Changes to an antibody Fv against a bacterial toxin

The surface covered by the binder centred on a helix of the toxin, the loop after it and the strand that follows. It combined acidic side chains, exposed backbone and a hydrophobic patch, and was bordered by the N-terminus and a later helix. All structures and outcomes described here reflect a computer's prediction of the interface, and none was measured in a laboratory.

Target sequence: MDYYKWNKEKNERLKTERGISFEQLTMHVERGDLLDIVTHSNQSKYPNQQVLVVEINNYVYLVPFIENENGKFLKTIIPSRKATRNYLGGKNGKNDTR

Starting design: VH: QVQLQESGAEVMKPGASVKISCKATGYTSRPLELEWMKQRPGGGLEYIGEIFIRSGQAYYNEKFKGKATFTADTSSNTAYMQLSSLTSEDSAVYYCARRRKGKEYWGQGTTLTVSS VL: DIELTQSPATLSVTPGDSVSLSCRASQSIDTFLHWYQQKSHEPPRLLIKYASDRLSGIPSRFSGSGSGTDFTLSINSVETEDFGMYFCGQRINNTLTFGGGTKLEIK

Folding the sequences together gives this model.
Amino acid sequence: MDYYKWNKEKNERLKTERGISFEQLTMHVERGDLLDIVTHSNQSKYPNQQVLVVEINNYVYLVPFIENENGKFLKTIIPSRKATRNYLGGKNGKNDTR
Amino acid sequence: QVQLQESGAEVMKPGASVKISCKATGYTSRPLELEWMKQRPGGGLEYIGEIFIRSGQAYYNEKFKGKATFTADTSSNTAYMQLSSLTSEDSAVYYCARRRKGKEYWGQGTTLTVSS
Amino acid sequence: DIELTQSPATLSVTPGDSVSLSCRASQSIDTFLHWYQQKSHEPPRLLIKYASDRLSGIPSRFSGSGSGTDFTLSINSVETEDFGMYFCGQRINNTLTFGGGTKLEIK
Repeated sequence: MDYYKWNKEKNERLKTERGISFEQLTMHVERGDLLDIVTHSNQSKYPNQQVLVVEINNYVYLVPFIENENGKFLKTIIPSRKATRNYLGGKNGKNDTR
Repeated sequence: QVQLQESGAEVMKPGASVKISCKATGYTSRPLELEWMKQRPGGGLEYIGEIFIRSGQAYYNEKFKGKATFTADTSSNTAYMQLSSLTSEDSAVYYCARRRKGKEYWGQGTTLTVSS
Repeated sequence: DIELTQSPATLSVTPGDSVSLSCRASQSIDTFLHWYQQKSHEPPRLLIKYASDRLSGIPSRFSGSGSGTDFTLSINSVETEDFGMYFCGQRINNTLTFGGGTKLEIK
């Protein structure tokens, strides 16, 4: 998609090392698996970055990005156990934990 | 079984404000995002924006900045849209919608009539 | 940013006719184009997702095709229940954008 951009070498490394790609992630965003968009936790180092919170196969990934008028530049894809429990864990025995 | 229930029809005077609600029920997990659309009679659908209920973060189509304000109540899984400084151009049906895992759910629509 | 242009604005047909509705995107959206039907006083109903994937319960007379910028919804042998509005929609960057719609009406 022309609206999302990323470093091609980084994407190949993500595929090789984690079995995940920016293409797969953006497909999940499009189908409604974007759970939140938040400000980057380290604002002193990354003052203009936001983070996509995306579910893929019952697990949550954090995707730092920079946005301009032409779209979003995606930095990386970070698996997060903490975000998985925070966003997919249910109070009444919801099925988000394995 | 998944449902989005919007508040009832509203008749308002120019210059007033109105708050429309969208309550999500029947989910196996809490809904985390709701979208809002406007449809005037005979017109196409316009995207107003979205709110992430959990964080309270809202994103607006530039055309609706200053017109629409989103809020949310996470305890009741309810999103709200306030429309301010109403004019006849605001007379429309307003929908909330939710997309999750490739499935799509729409509220029944809230008809707003702004008349003198 | 991404505009969807639908044509024609209106199709006047007799039940039994076959029709095609066009949607053009201002830039490539691959196959991420969705088709909706809207009858009077109802919310839109998703018919086809990802250009060609018909949802469960949608009659087989509805089909979609295309990729990139040019997309088509086809209805073979229109039935009286098919009259209403048809919209194409896309969801790049989690933002839903619609075309202007095509009204399918009885001749």

Numbering is sequential along each chain and follows no antibody scheme. Binder residues are marked heavy or light. Each trial altered the incumbent, the best design up to that point, and was compared with it.

Trial 1. The changes were valine in place of heavy Ser55 and asparagine in place of heavy Lys101. The serine, in CDR-H2, had hydrogen-bonded to target Asp36. The lysine, in CDR-H3, had formed a salt bridge with target Glu55 while its backbone bonded to target Arg31 and Asp33. The incumbent was predicted to be by far the better binder, and it was kept. The variant could not be placed reliably on the target, so its contacts were unknown. Losing polar partners for the target's carboxylates was a plausible cause, though neither change was tested alone.

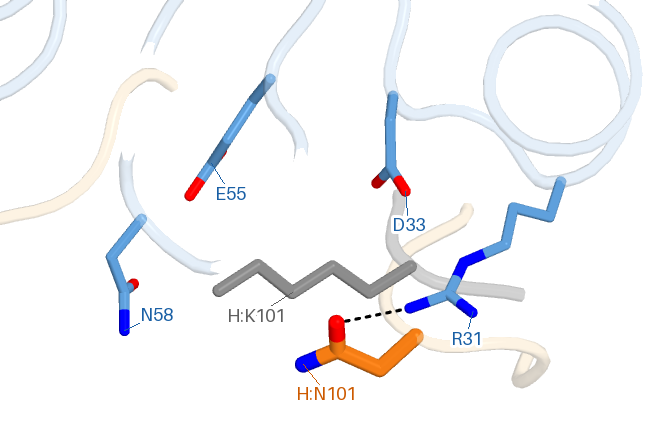
Asparagine (new side chain, orange) in place of heavy Lys101 (old side chain, gray), with target Arg31, Asp33, Glu55 and Asn58 in blue. Here and below, any dashes link polar atoms that lie close in one sampled model; only those that persist from model to model count as bonds in the text.

Trial 2. Glutamine was put in place of heavy Pro31, a CDR-H1 residue with no stable target contact, and serine in place of light Asn93, which had rested against target Tyr3 from CDR-L3. As modelled, the pair appeared to enhance binding, and both changes were carried forward. The glutamine found no lasting partner, and the serine only grazed the tyrosine. The contacts did not explain the gain.

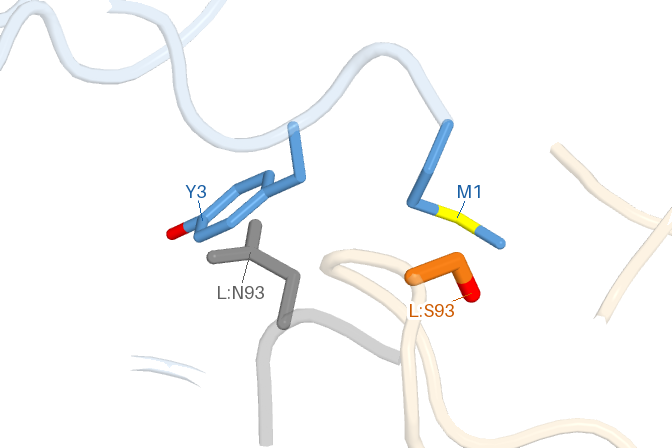
Serine in place of light Asn93 near target Met1 and Tyr3, with the old binder overlaid on the new pose.

Trial 3. Glycine went in place of light Ser28, which had made no consistent contact from CDR-L1. With this change included, the binder was expected to track the incumbent closely, and the serine stayed. The glycine backbone hydrogen-bonded to target Asp2, and light Ile2 met target Tyr3, while heavy Gln31 took over from heavy Leu32 against target Leu35. New bonds at this edge apparently added little, perhaps because they merely replaced bonds to water.

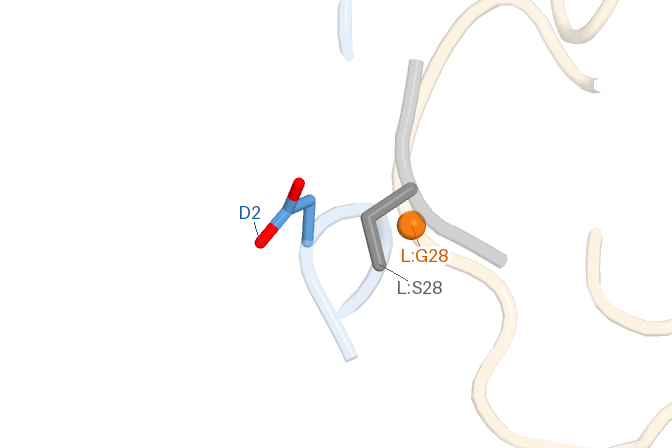
Glycine in place of light Ser28 near target Asp2, with the old binder overlaid on the new pose.

Trial 4. Isoleucine was tried in place of light Ser93, which had lightly brushed target Tyr3. The isoleucine variant kept about the same predicted affinity and was not adopted. The larger side chain packed against the tyrosine, and heavy Lys101 gained a hydrogen bond to target Asn95. Since the original asparagine had also lain against that ring, packing from this position seemed to matter little.

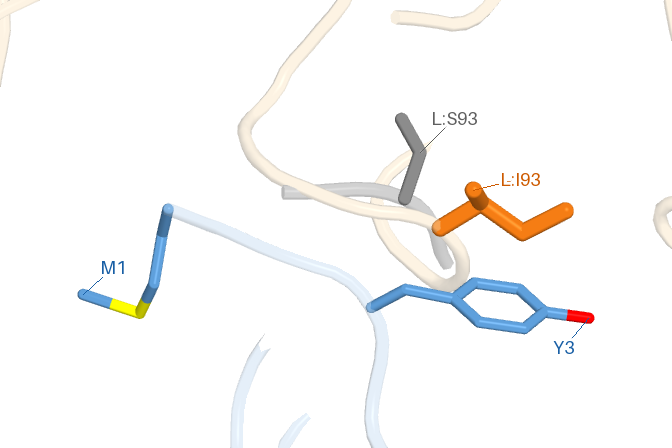
Isoleucine in place of light Ser93, with target Met1 and Tyr3.

Trial 5. CDR-H3 received histidine in place of heavy Arg99 and arginine in place of heavy Lys101. Heavy Arg99 had bonded to the backbone of target Glu30 and lain against target Arg31 and Gly32. The lysine had engaged target Arg31, Asp33 and Glu55. Against this pair, the incumbent was predicted to remain the better binder. The histidine kept the packing but lost the hydrogen bond. The new arginine kept the salt bridge and reached target Asp96 and Thr97, but lost the backbone bond to target Asp33. Contacts with the target's tail probably could not repay losses at the centre.

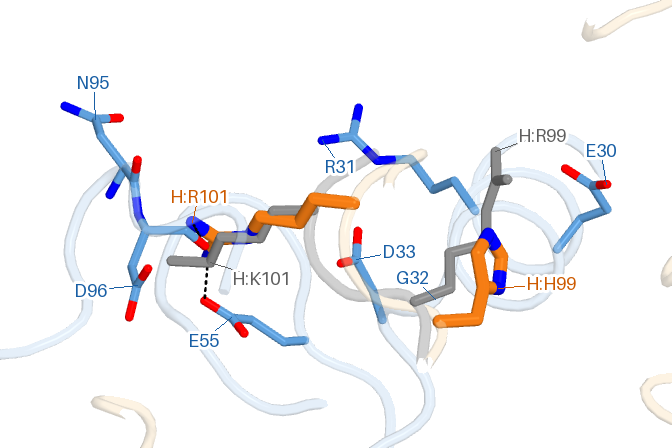
Histidine in place of heavy Arg99 and arginine in place of heavy Lys101, with target Glu30 to Asp33, Glu55 and Asp96.

Trial 6. Leucine was put in place of heavy Phe52, whose ring had covered target Leu34 to Ile37 from CDR-H2, and tyrosine in place of heavy Arg98, which had only skimmed the target's own Arg98. The modelled changes appeared to impair binding and were dropped. The leucine reached only target Asp36 and Ile37, and the tyrosine made no stable contact. A broad aromatic ring likely suited this hydrophobic patch better, although the tyrosine may also have disturbed CDR-H3.

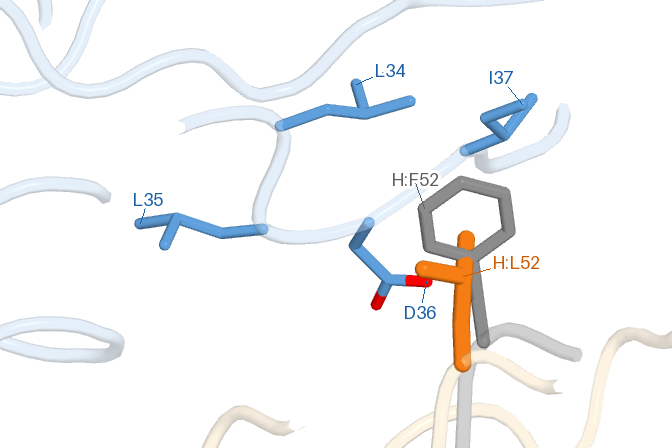
Leucine in place of heavy Phe52, with target Leu34, Leu35, Asp36 and Ile37.

Trial 7. The changes were asparagine in place of heavy Arg100, which had formed salt bridges with target Asp33 and Glu55, and aspartate in place of light Asn94, which had leaned on target Tyr3. With both included, the binder was expected to underperform the incumbent, so neither was kept. The new asparagine bonded only to the backbone of target Gly32. The aspartate bonded through its backbone to target Tyr3 and paired with target Lys72, but sat near the like charge of target Glu67. The lost salt bridges were a likely cost, possibly compounded by that repulsion.

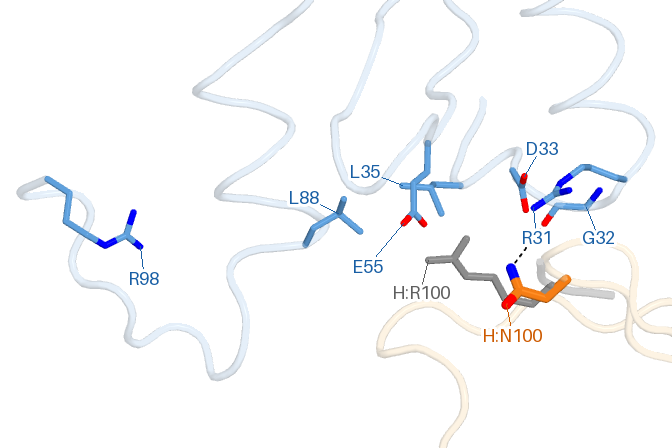
Asparagine in place of heavy Arg100, with target Gly32, Asp33, Glu55 and nearby residues.

Trial 8. Glycine went in place of heavy Gln31, which had held no steady contact. The glycine variant gained predicted affinity and became the incumbent. The new residue made only glancing contact with target Leu35 and Tyr87, and heavy Leu32 stopped packing against that leucine. The contacts offered no clear explanation, but glycine's backbone freedom may have let CDR-H1 settle more comfortably.

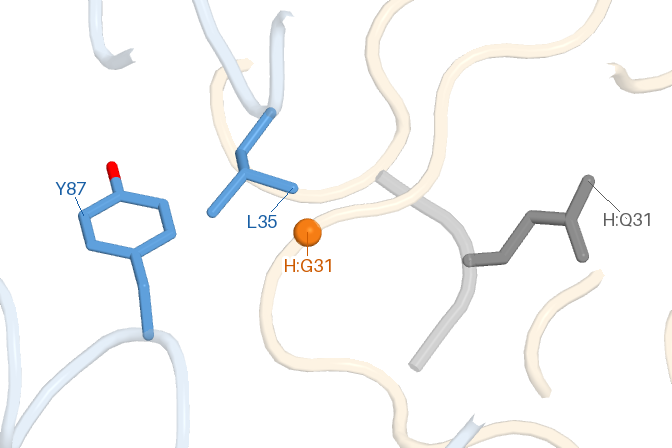
Glycine in place of heavy Gln31 near target Leu35 and Tyr87, with the old binder overlaid on the new pose.

Trial 9. Glutamine was put in place of heavy Arg30 and aspartate in place of heavy Ser55. The arginine, in CDR-H1, had bonded to the backbone of target Arg85 and lain against target Tyr87 and Lys94. The serine had bonded to target Asp36 and the backbone of target Ile37. The incumbent was computed to be the better binder and stayed. The pose shifted, the glutamine scarcely reached target Tyr87 to Gly89, and the aspartate faced target Asp36. Repulsion between carboxylates and the loss of the arginine's reach may both have contributed.

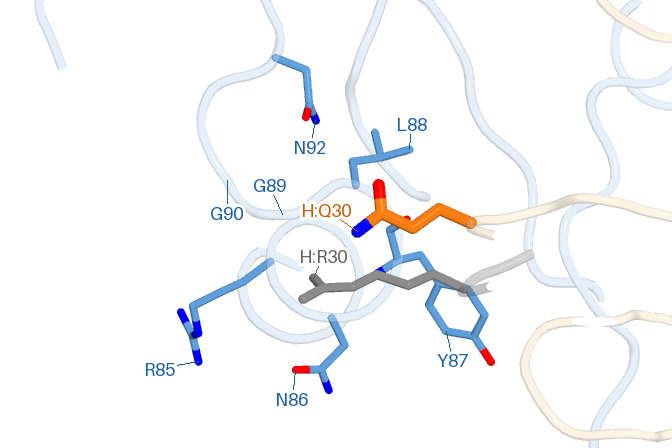
Glutamine in place of heavy Arg30, with target Arg85 to Gly90 and Asn92.

Trial 10. Arginine was tried in place of heavy Gln57, which had grazed target Ile37 and Gln50 from CDR-H2, with glutamate in place of light Asn94, which had bonded to and packed against target Tyr3. As modelled, the pair appeared to leave binding essentially unaffected and was not retained. The arginine lay against target Ile37, bonded to target Gln50 and formed a salt bridge with target Glu67, while heavy Tyr59 lost its contacts with the first two. The glutamate left target Tyr3 and sat close to the acidic target Glu67. Gains and losses may have cancelled.

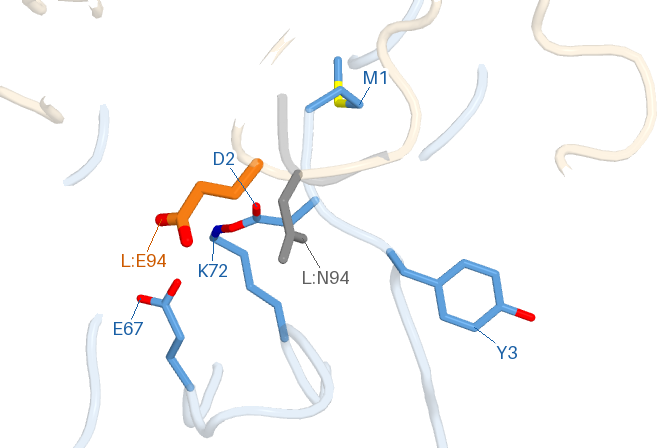
Glutamate in place of light Asn94, with target Met1 to Tyr3, Glu67 and Lys72.

Trial 11. Valine went in place of both heavy Arg30, the partner of target Arg85, Tyr87 and Lys94, and light Gln27, which had bonded to the backbone of target Met1. With these valines, the binder was predicted to fall short of the incumbent, and they were discarded. The heavy-chain valine touched only target Tyr87, and the light-chain valine just brushed target Asp2. Short, nonpolar side chains could not supply the former hydrogen bonds, which probably accounted for the decline.

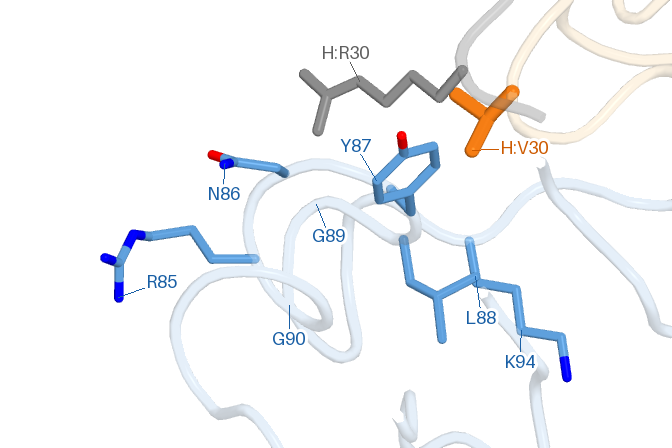
Valine in place of heavy Arg30, with target Arg85 to Gly90 and Lys94.

Trial 12. Phenylalanine was put in place of heavy Tyr59, which had rested on target Ile37 and hydrogen-bonded to target Gln50. This variant roughly kept its computed affinity, and the tyrosine stayed. The ring still packed against the isoleucine, so the missing hydroxyl and its bond appeared dispensable.

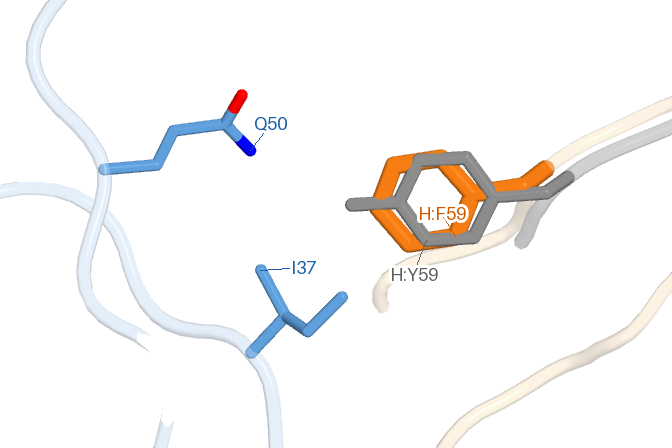
Phenylalanine in place of heavy Tyr59, with target Ile37 and Gln50.

Trial 13. The changes were tyrosine in place of heavy Ser55, which had bonded to target Asp36 and Ile37, and leucine in place of heavy Arg100, which had bridged target Asp33 and Glu55. The prediction left the incumbent standing as the better binder. In a shifted pose, the tyrosine lay against target Tyr87 and the leucine only skimmed target Arg31 and Gly32. The ring was probably too bulky for the serine's site, and leucine offered the acidic patch no charge.

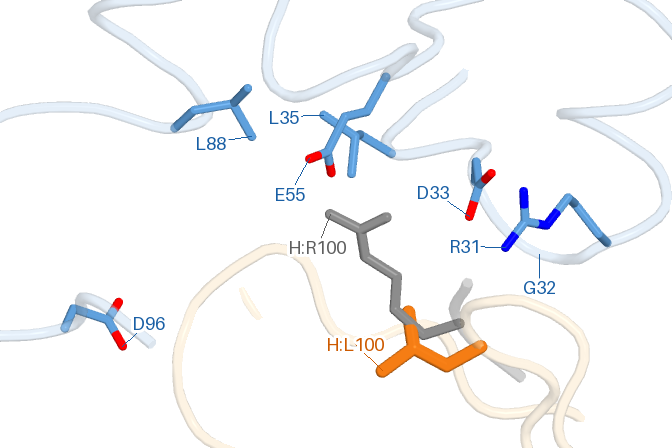
Leucine in place of heavy Arg100, with target Arg31 to Asp33, Glu55 and nearby residues.

Trial 14. Isoleucine was tried in place of heavy Arg30, which had contacted target Arg85, Tyr87 and Lys94. Modelled alone, the change appeared to impair binding and was rejected. The isoleucine held no lasting target contact. Together with the glutamine and valine trials, this suggested that the site favored arginine's combination of length and hydrogen-bond donors.

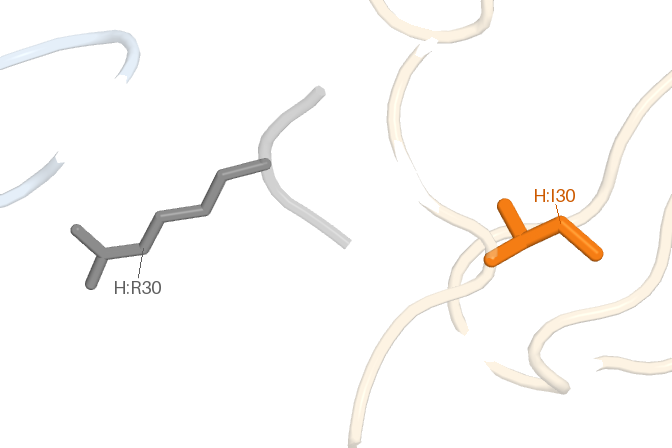
Isoleucine in place of heavy Arg30, with the old binder overlaid on the new pose.

Trial 15. Lysine was put in place of heavy Gln57, which had grazed target Ile37 and Gln50, and tyrosine in place of light Ile92, which had brushed target Asp2 and Tyr3 from CDR-L3. With both included, the binder was expected to outbind the incumbent, and it took over. The lysine packed against target Ile37 and replaced heavy Tyr59 as the hydrogen-bond partner of target Gln50. The new tyrosine lay against target Met1 and Asp2, its backbone bonding to that of the methionine. Either change may have helped by turning a marginal contact into a fuller one.

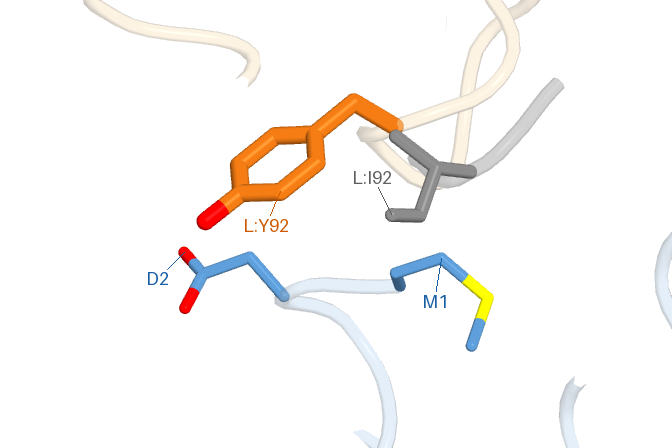
Tyrosine in place of light Ile92, with target Met1 and Asp2.

The best design overall came from trial 15: VH: QVQLQESGAEVMKPGASVKISCKATGYTSRGLELEWMKQRPGGGLEYIGEIFIRSGKAYYNEKFKGKATFTADTSSNTAYMQLSSLTSEDSAVYYCARRRKGKEYWGQGTTLTVSS VL: DIELTQSPATLSVTPGDSVSLSCRASQSIDTFLHWYQQKSHEPPRLLIKYASDRLSGIPSRFSGSGSGTDFTLSINSVETEDFGMYFCGQRYSNTLTFGGGTKLEIK

It carried heavy Gly31 and Lys57 and light Tyr92 and Ser93. Its interface was modelled with confidence, and it was predicted to bind far better than the starting design.

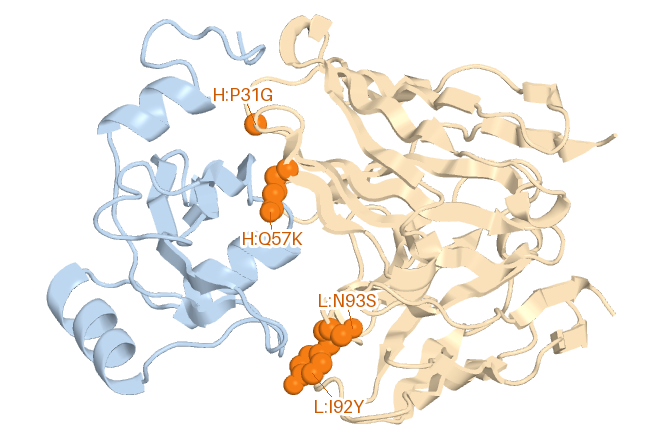
The whole final complex, with the target in pale blue, the binder in pale orange and side chains that differ from the start as orange spheres.

Overall, the predictions favored a basic CDR-H3, with heavy Arg99 at target Glu30, heavy Arg100 and Lys101 at the acidic patch of target Asp33 and Glu55, and the loop's backbone bonded to target Arg31. Along the target's strand they favored an aromatic ring at heavy 52 and a small hydrogen-bond donor at heavy 55. Beside target Tyr87 they favored arginine at heavy 30 and glycine at heavy 31. Only these last two preferences rested on isolated changes, and the rest were inferred from paired ones. A long basic side chain at heavy 57 and tyrosine at light 92 were favored together, whereas extra contacts from light 28 or 93 and the hydroxyl of heavy Tyr59 made little difference. The predictions argued against removing positive charge from CDR-H3, shortening heavy 30, shrinking heavy 52, or making heavy 55 nonpolar, bulky or acidic. More tentatively, they disfavored an acid at light 94, next to target Glu67.